User: The target is a lipocalin-like domain-containing protein from Chitinophaga.

Target sequence: MKKLLFSAAVAALFFTACKKDDDNSNKGSFTVNGKTYVTNYGYESIDASEGNGWGDIAFFSDNLTTLNSETYTGTVHYVDLGIDTLIDGATYTYLSSGDASYDKTKNFYYAEVEANMKLVNGSWVSSADEVELYSPNSGTVTVKKSGSDYTVSYNLKYDDNVTVTGSYSGTLSKE

Starting binder sequence: MLEKLLKKGVGNRIVLFQAKIFDDKLEYVLKLKESGEITEEDVEEFFEKIKVLIERFEHFLNR

Modelled complex:
Amino acid sequence: MKKLLFSAAVAALFFTACKKDDDNSNKGSFTVNGKTYVTNYGYESIDASEGNGWGDIAFFSDNLTTLNSETYTGTVHYVDLGIDTLIDGATYTYLSSGDASYDKTKNFYYAEVEANMKLVNGSWVSSADEVELYSPNSGTVTVKKSGSDYTVSYNLKYDDNVTVTGSYSGTLSKE
Amino acid sequence: MLEKLLKKGVGNRIVLFQAKIFDDKLEYVLKLKESGEITEEDVEEFFEKIKVLIERFEHFLNR
């Protein structure tokens, strides 16, 4: 038996029984290990004055407002970027929030990537094809605004030369 | 504790979702350790991987 904690050998079969959205317009996606994952649901939690302001934006394969966390069975993909501002035209580079040079207008502090995350009746289950990445070594996030629409591009590098590239264009639901 | 603070109307649904998944992953890791399928070193590796989540929470508290 291998020491790989989250890829312990459960034969995880993809249940892609239903697409979440129309096939004609994808708002976003990311690519990791040569595979591309659609993330059509964007969220932001920037404004600290509203009490929910964790300082992040996230792009999900599923609509979190309709997903029942107690019963959901399916596969989820997402990227969650820890970022304190969304300045039109800005490019942010990665720095840990504990770094003395961290600057909210120039840096992002967190980047979590999940692909092929499996849920059965609301519970996560291990699968060998799950990608989970928590601590990037470097990266960029570029933000563009037009009215209520955002265009966000990201390029992330993790251990073992794993790279994640992606984008999202559309509105961000406030969290 | 954190889930109670993130109740409906105040909570961040992203963070609530991630917290639930984290609880499930932690339970899984501990079950594998208890069954002997992984070692204490593997458990330590898991906790090092998620240490950034503590840093994220500290960032939130200081915003």
């Amino acid at each position: 038996m291998k020491k790989l904690l989250f890829s312990a050998a459960v034969a995880a079969l993809f249940f892609t029984a239903c697409k979440k959205d129309d096939d004609n317009s994808n708002k976003g996606s990311f690519t990791v290990n040569g595979k591309t994952y659609v993330t059509n649901y964007g969220y932001e939690s920037i404004d600290a004055s509203e009490g929910n302001g964790w300082g992040d934006i996230a792009f999900f394969s599923d609509n979190l407002t309709t997903l029942n966390s107690e019963t959901y069975t399916g596969t989820v993909h997402y990227v969650d970027l820890g970022i304190d501002t969304l300045i039109d035209g800005a490019t942010y580079t990665y720095l840990s929030s504990g770094d003395a040079s961290y600057d909210k207008t120039k840096n992002f502090y967190y980047a979590e990537v999940e692909a092929n995350m499996k849920l059965v009746n609301g519970s996560w289950v291990s699968s060998a094809d799950e990608v989970e990445l928590y601590s990037p070594n470097s990266g960029t996030v570029t933000v563009k605004k037009s009215g209520s629409d955002y265009t966000v591009s990201y390029n992330l590098k993790y251990d073992d030369n794993v790279t994640v590239t992606g984008s999202y264009s559309g509105t961000l639901s406030k969290e | 504790m954190l889930e109670k603070l993130l109740k409906k109307g105040v909570g961040n649904r992203i963070v609530l979702f991630q917290a639930k998944i984290f609880d499930d992953k932690l339970e899984y890791v501990l079950k594998l350790k208890e069954s002997g399928e992984i070692t204490e070193e593997d458990v330590e590796e898991f906790f090092e991987k998620i240490k950034v989540l503590i840093e994220r929470f500290e960032h939130f508290l200081n915003r």

Model: All the structures and outcomes here are computed by a model, and none has been tested in the lab.

User: What does F60K do in the binder's third helix?

Model: It is predicted to leave binding about the same. The binder's F60 rests against target G53 and W54. Lysine still touches W54, and adds a salt bridge to target D56 and hydrogen bonds to Y109 and the W54 backbone. These may only offset the loss of the ring, and the parent sequence stays.

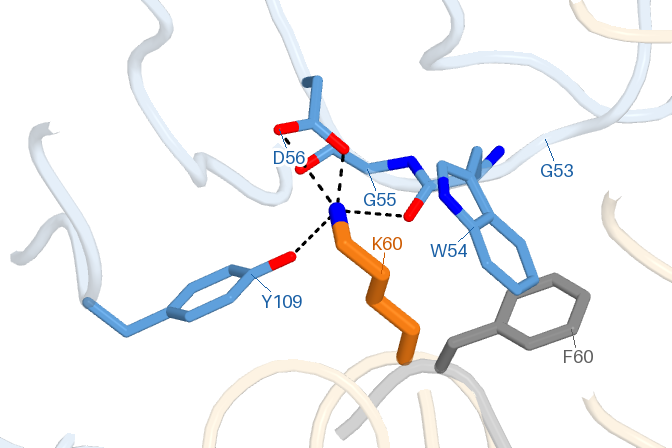
F60K near target G53, W54, D56 and Y109, with the old side chain gray, the new one orange and target residues blue. Only one of the repeated predictions is pictured each time, with dashes for its possible hydrogen bonds; the text counts only contacts that most of the models share.

User: And F60Y?

Model: Computed binding hardly moves. Tyrosine lies against target G53 and W54 as phenylalanine does, and its hydroxyl finds no partner. The parent sequence keeps F60.

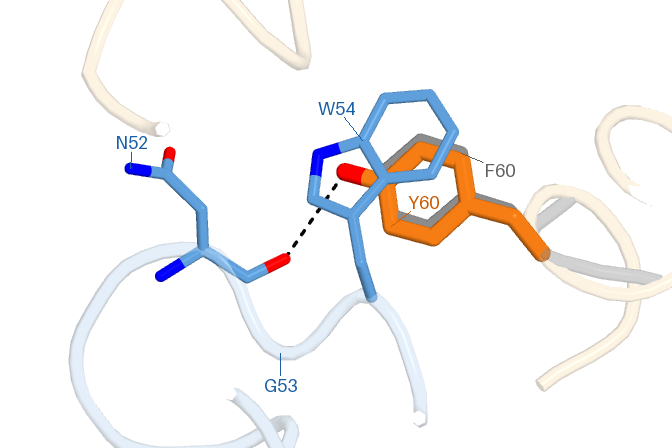
F60Y beside target N52, G53 and W54.

User: What about R13Y, in the second helix?

Model: No real change in binding is predicted, so R13 stays. Arginine forms a salt bridge with the target's terminal E175. Tyrosine gives that up but touches target Y43, L64, T65 and E175, apparently an even trade of charge pairing for surface contact.

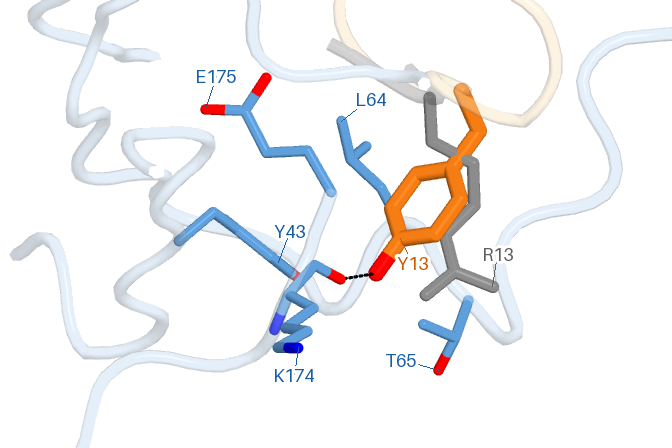
R13Y with target Y43, L64, T65, K174 and E175.

User: How does K49A fare, in the third helix?

Model: Computed binding holds steady. Alanine loses the lysine's salt bridge to target E132 while still touching Y134, which suggests that this bridge contributes little. The mutation is not carried forward.

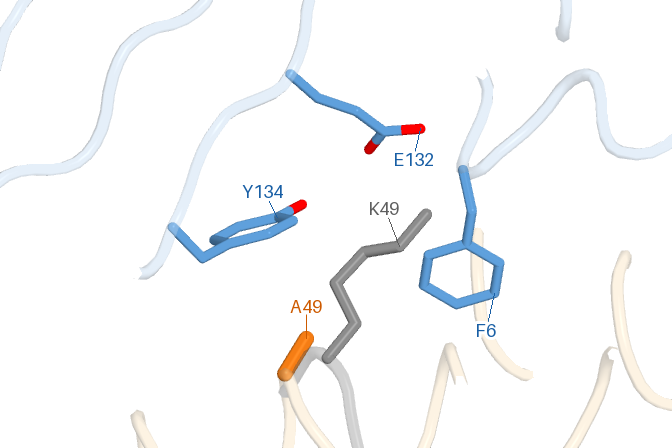
K49A near target E132 and Y134.

User: What happens with Y28F/R56A/F60Y?

Model: This mutant is predicted to weaken binding sharply and is dropped. It has no reliable placement on the target, so only the old contacts can be read. In the second helix, Y28 lies against target W124 and S126, and in the third, R56 pairs with target D56 and D80. F60Y alone is neutral and Y28F removes only a hydroxyl, so leaving those aspartates without their arginine is the likeliest cause, though R56A is not tested alone.

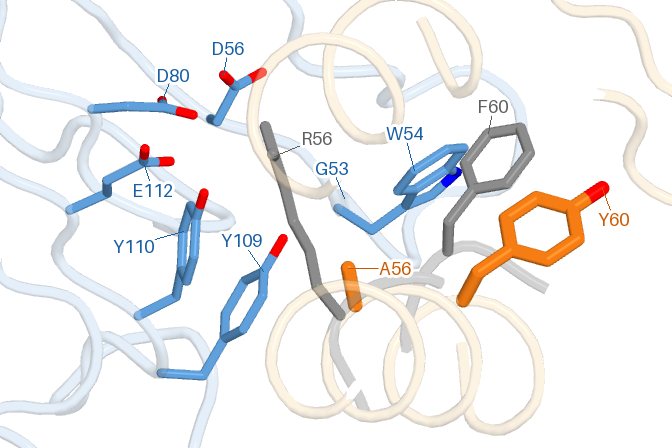
R56A and F60Y with target W54, D56, D80 and Y110.

User: And Q18P/F60Y/R63K?

Model: Computed binding goes down steeply, with no trustworthy bound structure, and the parent sequence stays. Q18, in the second helix, hydrogen-bonds to target D80 and E112, while the terminal R63 pairs with target D84. Proline cannot donate a backbone hydrogen bond and may disrupt the helix, but its effect cannot be separated from that of R63K.

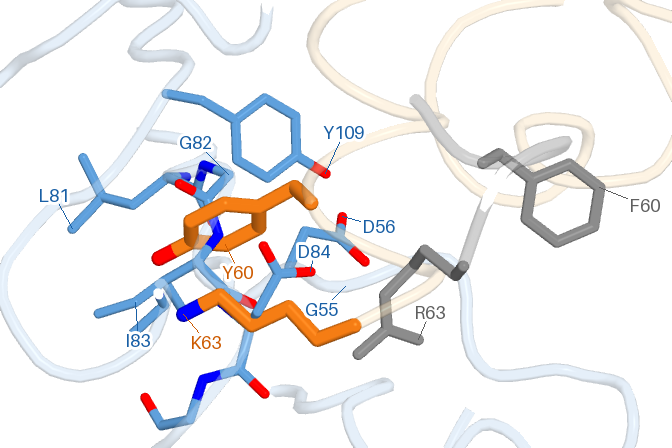
R63K and F60Y, with the mutant laid onto the earlier design's pose, near target D56, D84 and Y109.

User: What does K20R do in the second helix?

Model: Binding is predicted to stay level, so K20 remains. Lysine touches target S69 and hydrogen-bonds to the G122 backbone, whereas arginine directs its hydrogen bonds to S69. Either long donor seems to suit these target loops.

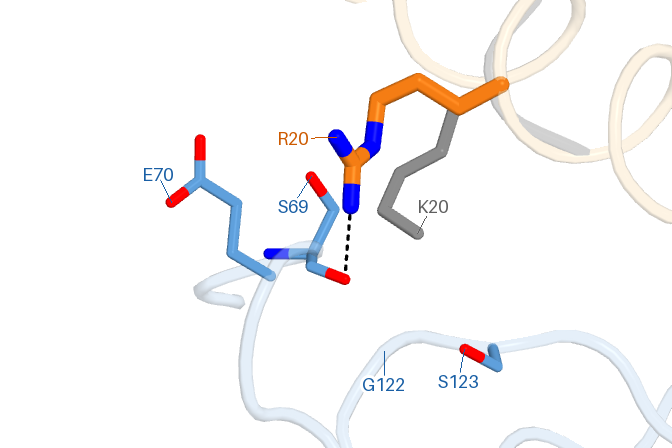
K20R with target S69, E70, G122 and S123.

User: How about G9Q/I21V/Y28R?

Model: Together they make little difference to computed binding and are not kept. Loop position 9 has next to no target contact with either residue. In the second helix, valine keeps the isoleucine's contacts with target M117 and W124, and arginine keeps the tyrosine's with W124 and S126, probably through its long, flat-ended side chain.

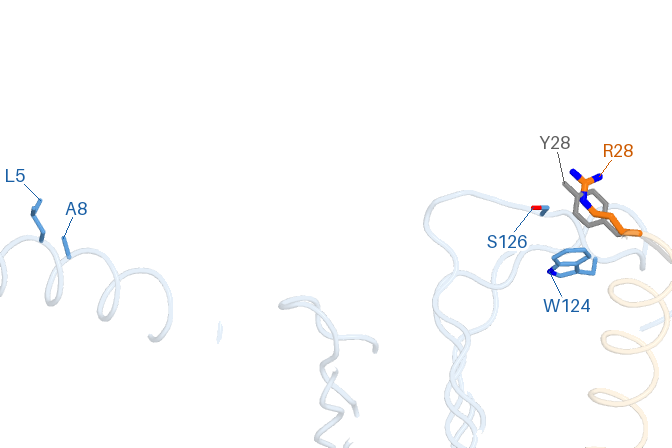
Y28R beside target W124 and S126.

User: What about R13P?

Model: Predicted binding is essentially unchanged, and R13 stays. Proline still touches target E175 but loses the salt bridge and backbone hydrogen bond, so these look dispensable. Position 13 begins the helix, where proline is much easier to accommodate than farther along.

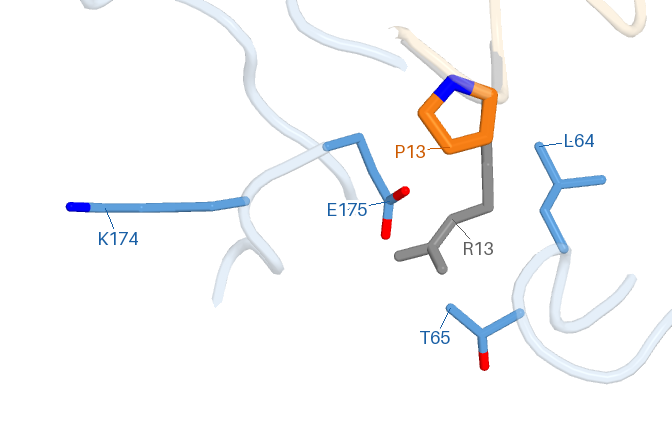
R13P near target L64, T65 and E175.

User: And N12I, in the loop just before it?

Model: Computed binding stays about where it is, so the parent sequence keeps N12. Asparagine hydrogen-bonds to target S45 and D56, while isoleucine only grazes E175. The binder shifts, bringing its R13 and I14 against target L64, which may compensate.

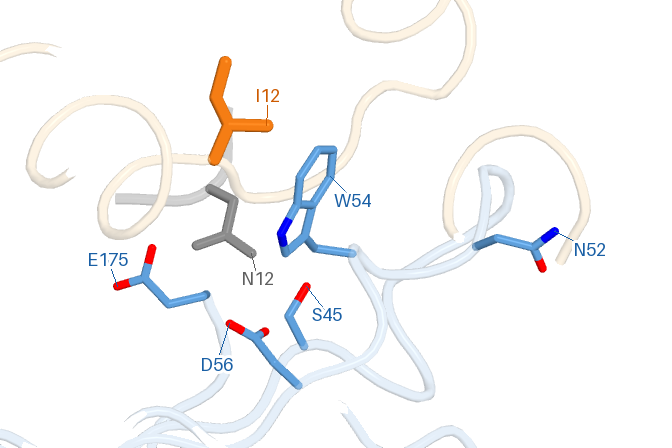
N12I with target S45, W54, D56 and E175.

User: What does G11N/N12K/F57L do?

Model: It is predicted to have little effect on binding and is not adopted. In the loop, position 11 loses its backbone hydrogen bond to target N52, and K12 replaces the asparagine's hydrogen bonds with a salt bridge to target D56. In the third helix, L57 touches target W54 as the phenylalanine does. The loop appears to tolerate quite different chemistries.

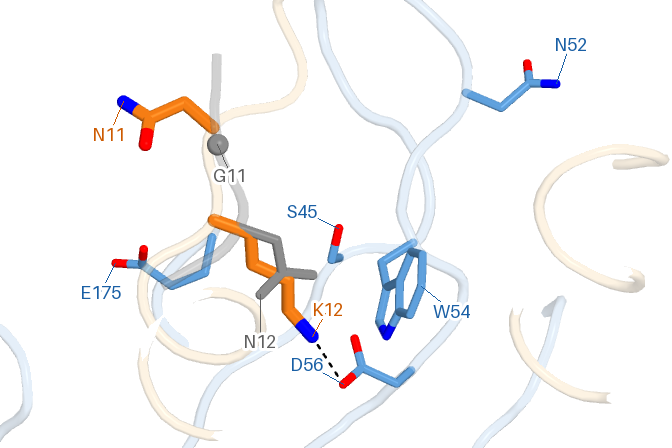
N12K and G11N near target S45, N52, W54, D56 and E175.

User: What happens with Q18L/H59K/F60K?

Model: This mutant is predicted to strengthen binding greatly, and it becomes the parent sequence. The binder settles into a shifted position. L18 gives up the glutamine's hydrogen bonds but stays against target Y78, a ring that suits a nonpolar neighbor. In the third helix, H59 sits by target D84, S97, Y102 and Y109, whereas K59 hydrogen-bonds to the backbone of target N52 and G53. Both K59 and K60 lie against target W54, as lysines often do with aromatic rings. F60K alone is neutral, so the gain probably needs one or both of the others, but no single mutation can be credited.

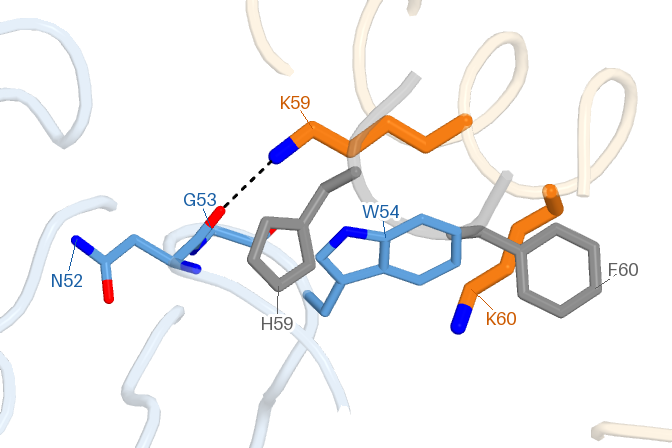
H59K and F60K, with the old binder laid onto the new pose, beside target N52, G53 and W54.

User: How does I50R fare, in the third helix?

Model: Computed binding goes up, and I50R joins the parent sequence. Isoleucine merely touches target Y134. Arginine keeps that contact, hydrogen-bonds to Y134 and forms a salt bridge with target E132, so it seems better matched to this acidic, aromatic patch. Since K49A loses a bridge to E132 at no cost, charge may not be the whole explanation. The binder's F17 also picks up target L67 and N68 in place of L64.

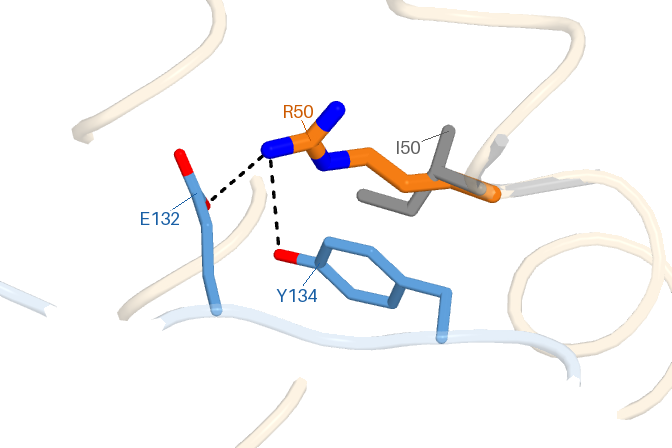
I50R with target E132 and Y134.

User: And K59R?

Model: Neither a gain nor a loss in binding is predicted, so K59 stays. Arginine loses the hydrogen bond to target N52 but keeps the one to the G53 backbone and still lies against W54, apparently doing much the same job.

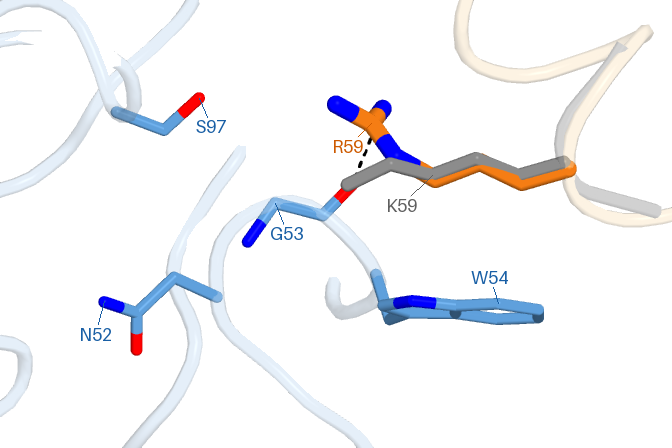
K59R beside target N52, G53 and W54.

User: What about I14V/F17V/R50Y?

Model: The combination is predicted to diminish binding and is discarded. In the second helix, V14 keeps the isoleucine's contacts with target Y43 and A58. F17 nestles among target F60, L67, N68, Y78, M117 and L119, a mostly hydrophobic site that valine hardly reaches. Y50 hydrogen-bonds to target E132 and Y134 but lacks the charge, and the binder's K49 takes over the salt bridge. Losing the F17 ring is a plausible cause, though the other mutations may contribute.

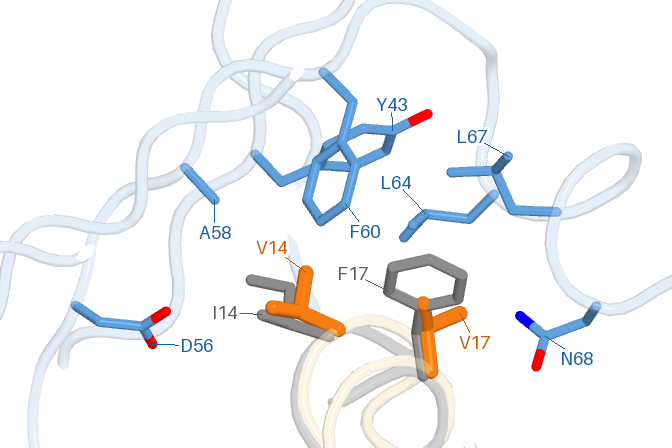
I14V and F17V with target Y43, A58, F60, L64, L67 and N68.

User: What does G11I/K59I/K60D do?

Model: Computed binding goes down, and the parent sequence stands. Position 11 only brushes target E175 either way. I59 still touches target W54 but its side chain cannot hydrogen-bond to N52 or G53, and the short D60 almost loses W54. Replacing basic residues with a neutral and an acidic one probably suits this acidic region poorly, though the effects are not separated.

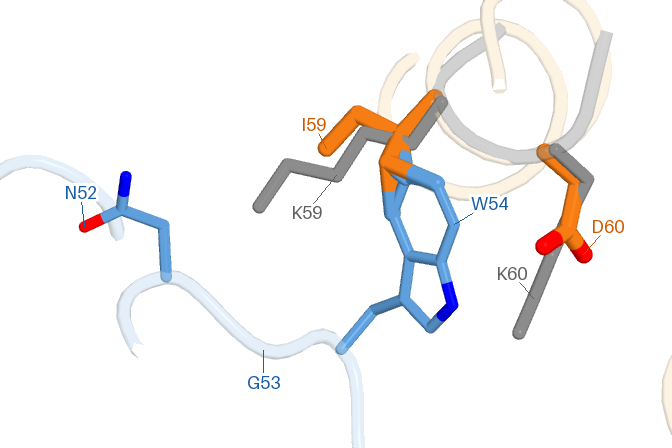
K59I and K60D near target N52, G53 and W54.

User: How does K20R behave in the current parent sequence?

Model: Again, predicted binding is about the same, and K20 stays. Lysine now hydrogen-bonds to the backbone of target L67 and G122. Arginine keeps only the G122 link, at no evident cost.

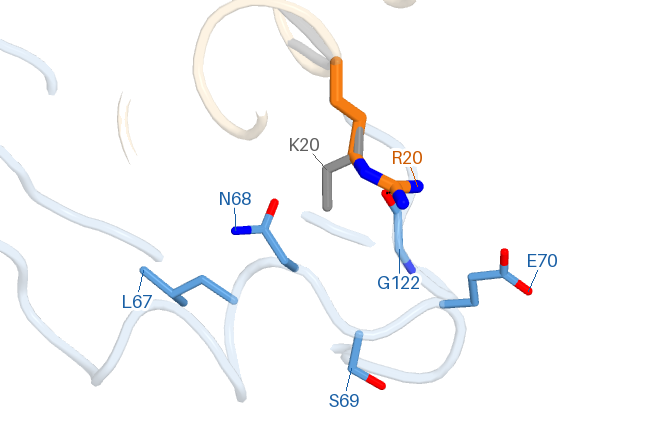
K20R with target L67, N68, S69 and G122.

User: And D24E, in the second helix?

Model: It leaves computed binding largely as it is and is not kept. Both acids touch target W124 and hydrogen-bond to its backbone. The longer glutamate also reaches target S123, which seems to add little.

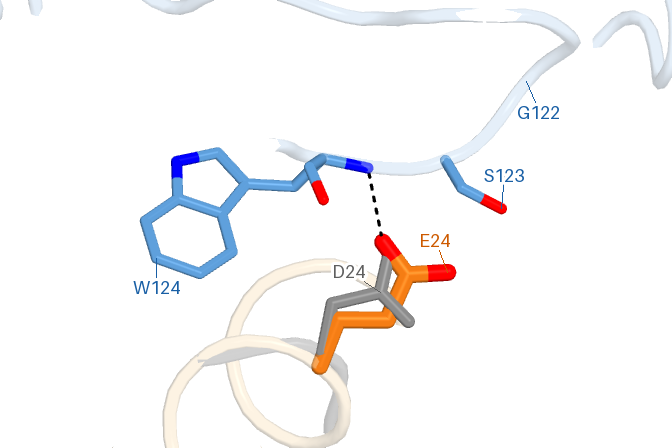
D24E beside target G122, S123 and W124.

User: What happens with L16F/K59Y/R63V?

Model: Binding is predicted to weaken, so this mutant is set aside. In the second helix, L16 grazes target N68, and phenylalanine makes no lasting contact. Y59 stays against target W54 but trades the backbone hydrogen bonds to N52 and G53 for one to target E50. V63 loses the arginine's salt bridge to E50 and its contact with W54. Stripping positive charge from this end of the binder may again be responsible, but no mutation is isolated.

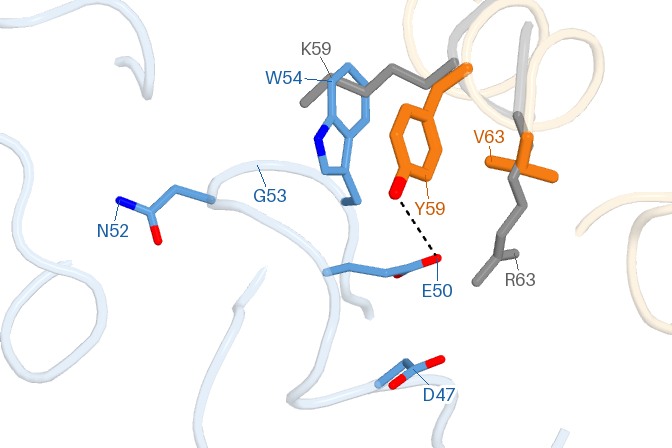
K59Y and R63V near target E50, N52, G53 and W54.

User: Which design comes out best, and what does this target want?

Model: The best carries Q18L/I50R/H59K/F60K and is predicted to bind far more strongly than the starting binder.

Final sequence: MLEKLLKKGVGNRIVLFLAKIFDDKLEYVLKLKESGEITEEDVEEFFEKRKVLIERFEKKLNR

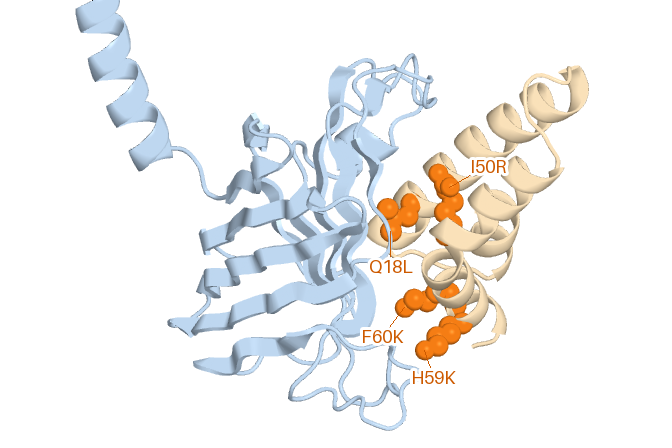
The whole final complex, with the target pale blue, the binder pale orange and side chains that differ from the start as orange spheres.

The predictions favor a second helix with nonpolar side chains at the center of the interface: I14 against target Y43 and A58, a large ring at 17 near target F60, M117 and L119, L18 on Y78 and I21 on M117. Farther along, the binder's D24 and Y28 meet target W124, and its K25, never varied, pairs with target E114, E130 and E132.

On the third helix and tail, they favor long, positive side chains: R50 for target E132 and Y134, R56 for D56 and D80, lysine or arginine at 59 for the G53 backbone and W54, K60 for W54, and R63 for E50. Only R50 shows a predicted gain on its own. Binder positions 12, 13, 20, 24 and 49 tolerate the substitutions tried.

The predictions disfavor mutants that put proline at 18, shrink F17, or remove positive charge from 56 or the 59 to 63 stretch, although each of these warnings rests on combined mutations.